# Antibody Fv variants against a rhodanese domain-containing protein

Target, a rhodanese domain-containing protein from Gnathostomata (residues unprefixed): MADCLILNVFCVDSEVSYKQLKTMFPSSSIQLFDVRNPDEFEAGHIPGSTNVPLGELQEALRLSSDQFKQRFGVRAPHKEDSSIVVYCQRGRRSATALDIMWALGFSRARHYAGGYSDWVQREEQ

Starting Fv (heavy chain H:, light chain L:, each numbered sequentially): VH: QITLKESGPTLVKPTQTLTLTCTVSGFSLTKYSVHWIRQPPGKALEWLGVIYLKGSTYYNAAFMSRLTITKDNSKNQVVLTMNNMDPVDTATYYCARKSTDPNAFDYWGQGTLVTVSS VL: DIQMTQSPSSLSASVGDRVTITCKASQDIYDQLAWYQQKPGKAPKLLIYDNDERYTGVPDRFSGSGYGTDFTFTISSLQPEDIATYFCQQSLSESLTFGQGTKLEIK

All structures and binding outcomes described here were computed predictions, and none was measured experimentally.

1. H:Ser33→Val with H:Lys98→Gly ranked far worse than the starting Fv, which remained the working design. H:Lys98 in CDR-H3 had formed a salt bridge with Asp39, which H:Ser33 in CDR-H1 only grazed. The variant could not be placed reliably on the target. Losing the positive partner of Asp39 was a plausible cause, although the two swaps were not tested separately.

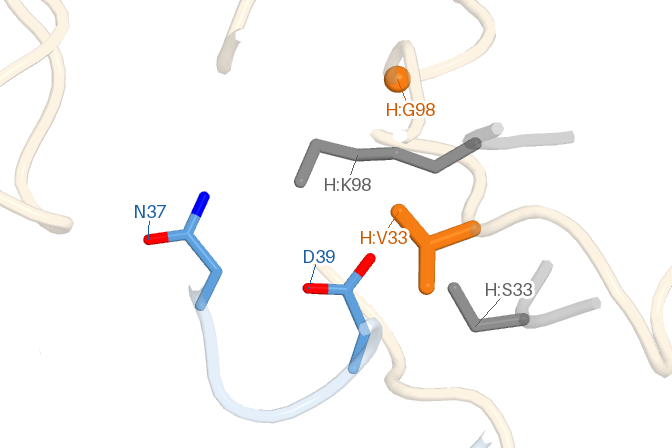
H:Lys98→Gly and H:Ser33→Val are shown with Asn37 and Asp39, with old side chains in gray, new ones in orange and target residues in blue. In every panel, a dashed line is a polar contact in that particular model; the discussion ignores those that don't recur across predictions.

2. L:Tyr30→Leu with L:Leu92→Thr was predicted to impair binding severely. L:Tyr30 in CDR-L1 had rested against Leu54, Thr96 and Ile100, while L:Leu92 in CDR-L3 covered Leu54 and Gly55. No dependable binding arrangement emerged, possibly because the smaller side chains could not cover this largely nonpolar patch.

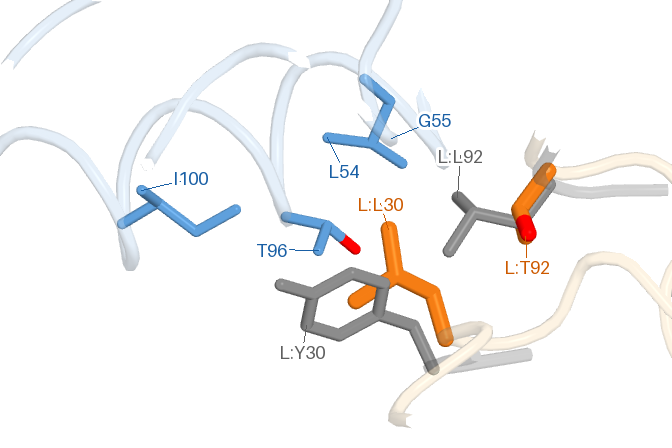
L:Tyr30→Leu and L:Leu92→Thr are overlaid on the earlier design's pose, with Leu54, Gly55, Thr96 and Ile100.

3. H:Leu53→Thr with L:Glu94→Val gave a better predicted binder and became the working design. In CDR-H2, H:Leu53 had touched Glu42 and Ala43 and made a backbone hydrogen bond to Glu42. The smaller, polar threonine kept the Ala43 contact and hydrogen-bonded to the Glu42 backbone. In CDR-L3, valine lay against Pro38 as glutamate had. Elsewhere, H:Ser56 gained a hydrogen bond to Glu42 and L:Glu53 a salt bridge to Arg90, so the benefit may have come from better polar pairing.

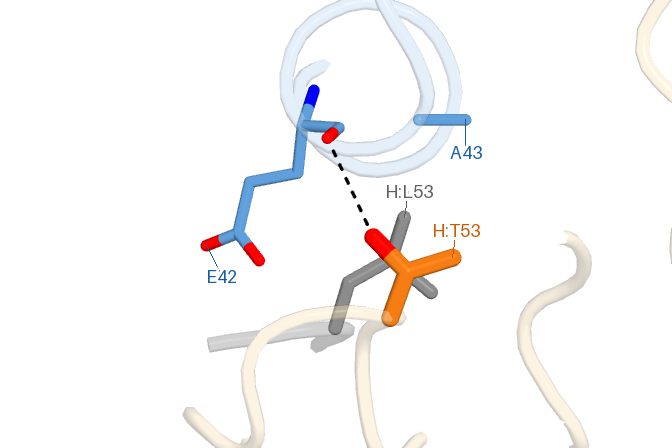
H:Leu53→Thr is shown with Glu42 and Ala43.

4. H:Asp101→Trp with L:Leu92→Thr was far inferior by the score, and its placement on the target was uncertain. H:Asp101 in CDR-H3 had contacted loop residues Gln89 and Arg90 and paired with the arginine's charge, which a bulky, neutral tryptophan cannot do. The L:Leu92 swap, also present in variant 2, could equally have been responsible.

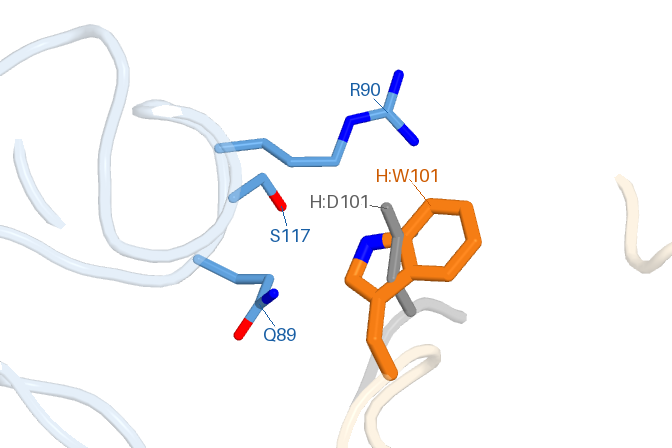
H:Asp101→Trp is shown with Gln89, Arg90 and Ser117.

5. H:Tyr52→Gly with L:Asp31→Leu left predicted binding about the same and was not kept. Glycine gave up the CDR-H2 tyrosine's packing against Pro38, Asp39 and Glu42, and leucine gave up a CDR-L1 salt bridge to Arg92. New contacts may have compensated: H:Gly55 and H:Ser56 made backbone hydrogen bonds to Glu42, and H:Tyr58 settled against Pro38.

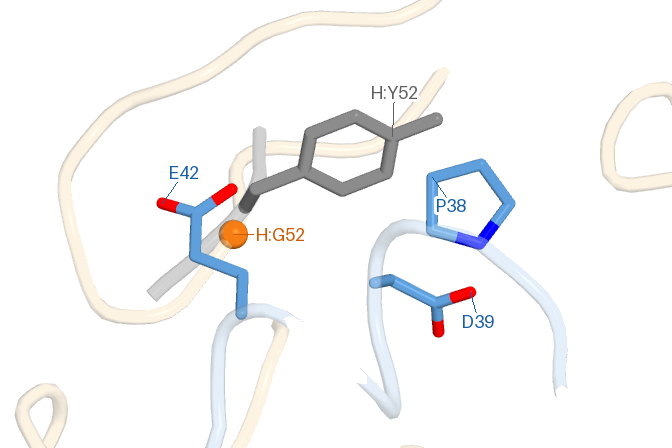
H:Tyr52→Gly is shown with Pro38, Asp39 and Glu42.

6. H:Ser56→His with L:Val94→Glu was predicted to improve binding, and both swaps entered the working design. Histidine preserved the serine's hydrogen bond to Glu42 and added packing against it, while neighbouring H:Gly55 gained a backbone hydrogen bond to the same residue. The restored L:Glu94 still touched Pro38, although its charge lay near that of Asp39. A closer fit around Glu42 may have outweighed any repulsion, but neither swap could be credited alone.

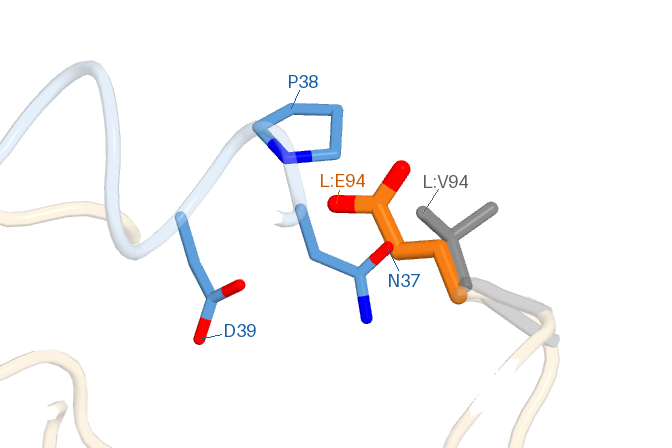
L:Val94→Glu is shown with Asn37, Pro38 and Asp39.

7. With L:Gln32→Glu and L:Ser91→Thr, predicted binding was weaker. The new CDR-L1 glutamate lay against Arg93 as glutamine had, and the CDR-L3 threonine retained the backbone hydrogen bond to Asn37. These unchanged contacts did not explain the decline.

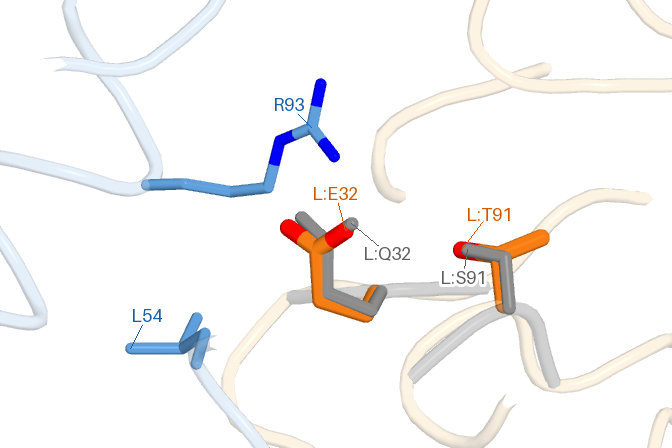
L:Gln32→Glu and L:Ser91→Thr are shown with Leu54 and Arg93.

8. H:Lys31→Met with H:His35→Arg, both in CDR-H1, ranked about level with the working design, which was retained. Methionine, like lysine, only brushed Ala43. Histidine had been marginally in touch with Asp39, and arginine found no consistent partner. The peripheral role of both positions fitted the outcome, even though a hydrogen bond from H:Ser33 to Asp39 disappeared.

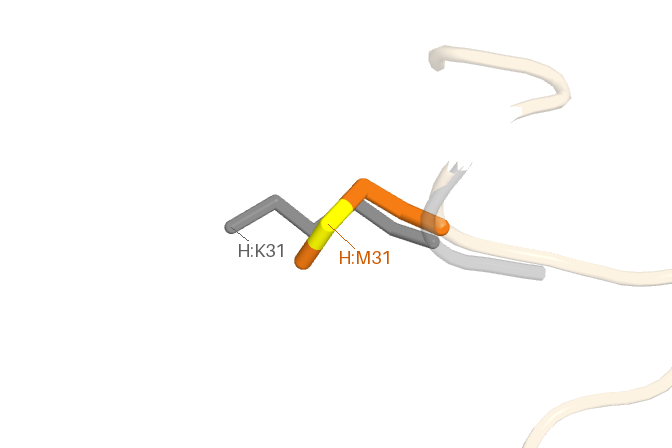
H:Lys31→Met is shown with no target residue near enough to draw.

9. H:Thr53→Ala with L:Leu92→Asp made a much poorer predicted binder. Alanine lost the threonine's hydrogen bonds to the backbone of Glu42 and Ala43. Aspartate made a backbone hydrogen bond to Asn37 but no longer covered Leu54 and Gly55, a surface probably ill suited to a charge. The Fv shifted, gaining CDR-L1 contacts with Arg92 and Arg93 while H:Tyr52 came away from Pro38 and Glu42. Either swap could have driven the loss.

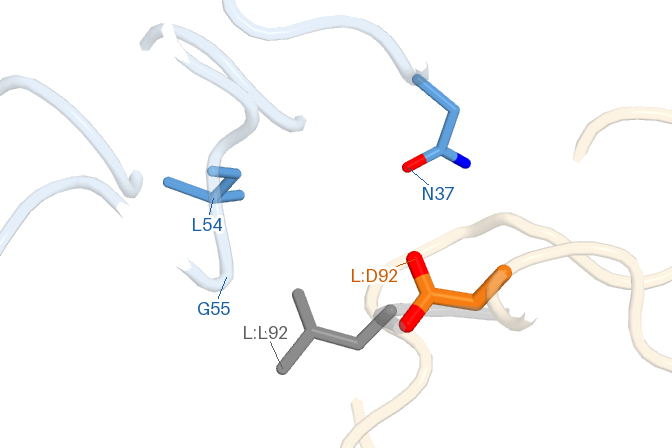
L:Leu92→Asp is shown with Asn37, Leu54 and Gly55.

10. L:Gln32→Glu with L:Glu94→Ser ranked worse. This time L:Glu32 formed a salt bridge with Arg93, but the short serine scarcely reached Pro38, and H:Ser33 lost its bond to Asp39. Both variants carrying L:Glu32 fell behind, which suggested that glutamine suited the site better despite the nearby arginine, although each included a second swap.

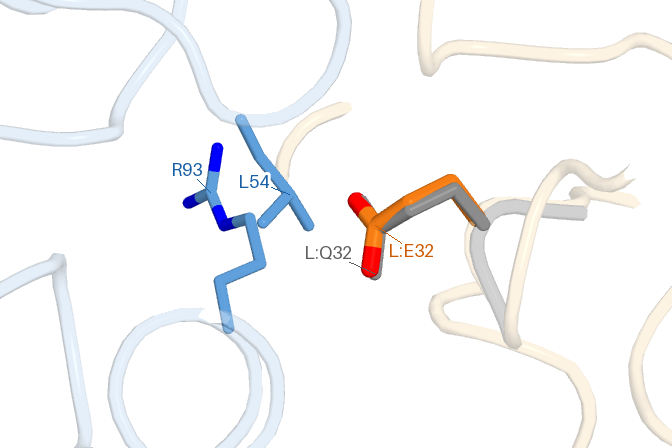
L:Gln32→Glu is shown with Leu54 and Arg93.

11. After H:Thr53→Tyr and L:Asp31→Gln, predicted binding was far weaker. Tyrosine bonded to the backbone of Glu42 but not that of Ala43, and both H:Gly55 and H:His56 lost their hydrogen bonds to Glu42, perhaps because the large ring disturbed the loop. Glutamine traded the Arg92 salt bridge for a hydrogen bond to Thr96. Variant 5 had lost that bridge at no net cost, which pointed tentatively to the tyrosine.

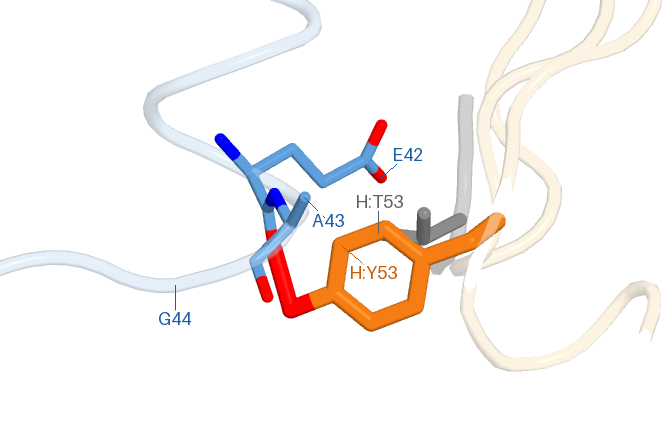
H:Thr53→Tyr is shown with Glu42, Ala43 and Gly44.

12. H:Thr100→Asn with H:Asn103→Glu was predicted to impair binding greatly. Both CDR-H3 positions contacted Glu40 before and after. H:Glu103 added a hydrogen bond to Asn37 and a salt bridge to Arg93, but it also set a negative charge beside Glu40, and H:Thr53 lost its bond to the Ala43 backbone. Repulsion between the two carboxylates may have cost more than the new bonds returned.

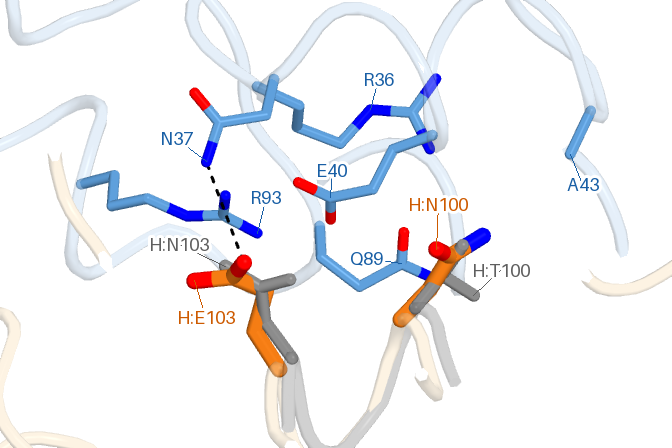
H:Asn103→Glu and H:Thr100→Asn are shown with target residues including Asn37, Glu40 and Arg93.

13. H:Tyr52→His with H:His56→Lys was roughly equal by the score and was not carried forward. H:His52 met Pro38, Asp39 and Glu42 as the tyrosine ring had. H:Lys56 made no lasting contact despite a charge complementary to Glu42, and H:Lys54 and H:Gly55 lost their backbone hydrogen bonds to that residue. The contacts did not reveal why these losses were tolerated.

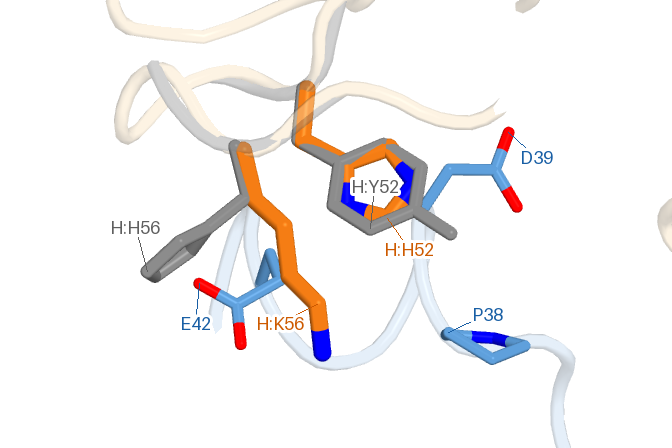
H:Tyr52→His and H:His56→Lys are shown with Pro38, Asp39 and Glu42.

14. L:Asp50→Tyr with L:Glu94→Tyr was inferior by the score. In CDR-L2, L:Tyr50 lay across Arg90, Arg92 and Arg93 and hydrogen-bonded to Arg93, but the aspartate's salt bridge to Arg90 was gone. L:Tyr94 stayed on Pro38 and added a hydrogen bond to Glu56. Meanwhile H:Asn103 parted from Glu40, L:Tyr30 from Leu54 and L:Ser91 from Asn37. The added aromatic packing apparently did not repay the lost charge pair and the disturbed neighbours.

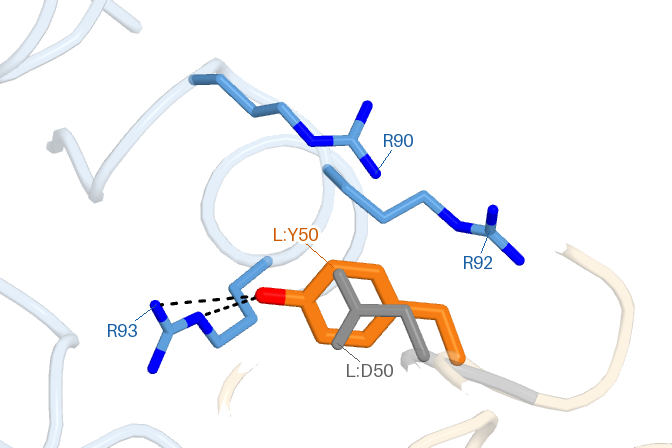
L:Asp50→Tyr is shown with Arg90, Arg92 and Arg93.

15. H:Tyr52→Arg with H:His56→Ser ranked better and became the working design. Arginine maintained the packing against Pro38, Asp39 and Glu42. Serine gave up the histidine's packing on Glu42 but kept a hydrogen bond to it and added a backbone one. A positive charge plausibly suited this acidic stretch of helix, although H:Arg52 showed no salt bridge and its effect was not separated from the serine's.

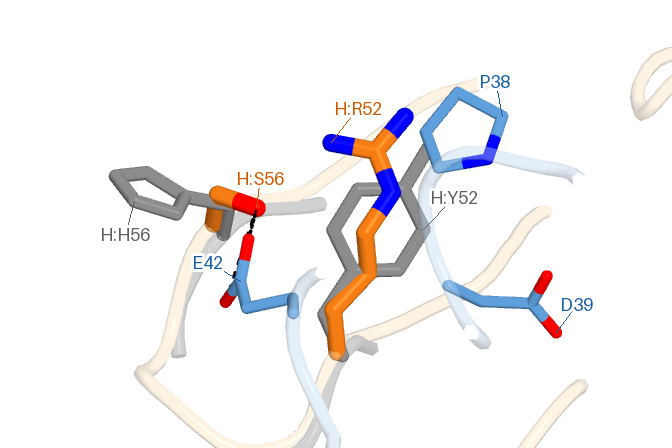
H:Tyr52→Arg and H:His56→Ser are shown with Pro38, Asp39 and Glu42.

Variant 15 was the best design overall, with this sequence: VH: QITLKESGPTLVKPTQTLTLTCTVSGFSLTKYSVHWIRQPPGKALEWLGVIRTKGSTYYNAAFMSRLTITKDNSKNQVVLTMNNMDPVDTATYYCARKSTDPNAFDYWGQGTLVTVSS VL: DIQMTQSPSSLSASVGDRVTITCKASQDIYDQLAWYQQKPGKAPKLLIYDNDERYTGVPDRFSGSGYGTDFTFTISSLQPEDIATYFCQQSLSESLTFGQGTKLEIK

It ranked far better than the starting Fv, and its interface was modelled with confidence. Because H:Ser56 and L:Glu94 had both been restored, it differed from the start only by H:Tyr52→Arg and H:Leu53→Thr.

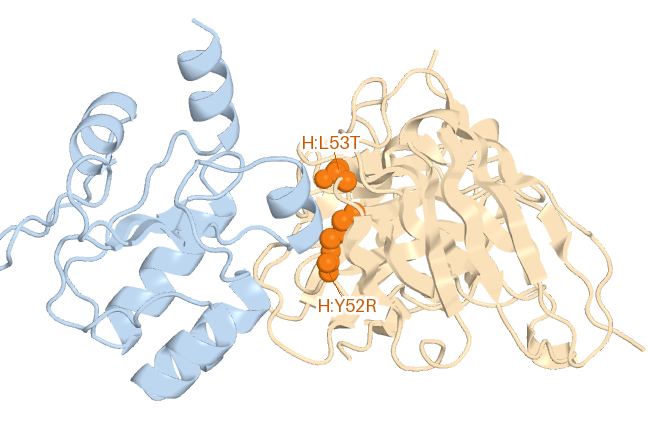
The whole final complex is shown with the target in pale blue, the binder in pale orange and side chains that differ from the start as orange spheres.

Overall, the predictions favored a binder that matched three surfaces of the target. Along the acidic stretch from Pro38 to Ala43, they favored a small hydrogen-bonding threonine at H:53, arginine at H:52 together with serine at H:56, and a CDR-H2 backbone able to bond to Glu42. H:Lys98 supplied the countercharge for Asp39, and neutral, polar H:Thr100 and H:Asn103 faced Glu40. At the basic patch, acidic H:Asp101 and L:Asp50 paired with Arg90, while L:Asp31, L:Asp52 and L:Glu53 paired with Arg92 and neutral L:Gln32 lay against Arg93. The patch around Leu54 and Ile100 was covered by the large hydrophobic side chains of L:Tyr30 and L:Leu92.

Since all swaps came in pairs, the cautions for individual positions were inferences. The predictions argued against removing the charges at H:98, H:101 or L:50, shrinking L:Tyr30, making L:92 polar, placing alanine or a bulky ring at H:53, and adding an acid at H:103 or L:32. A new salt bridge or hydrogen bond was not in itself enough to improve predicted binding.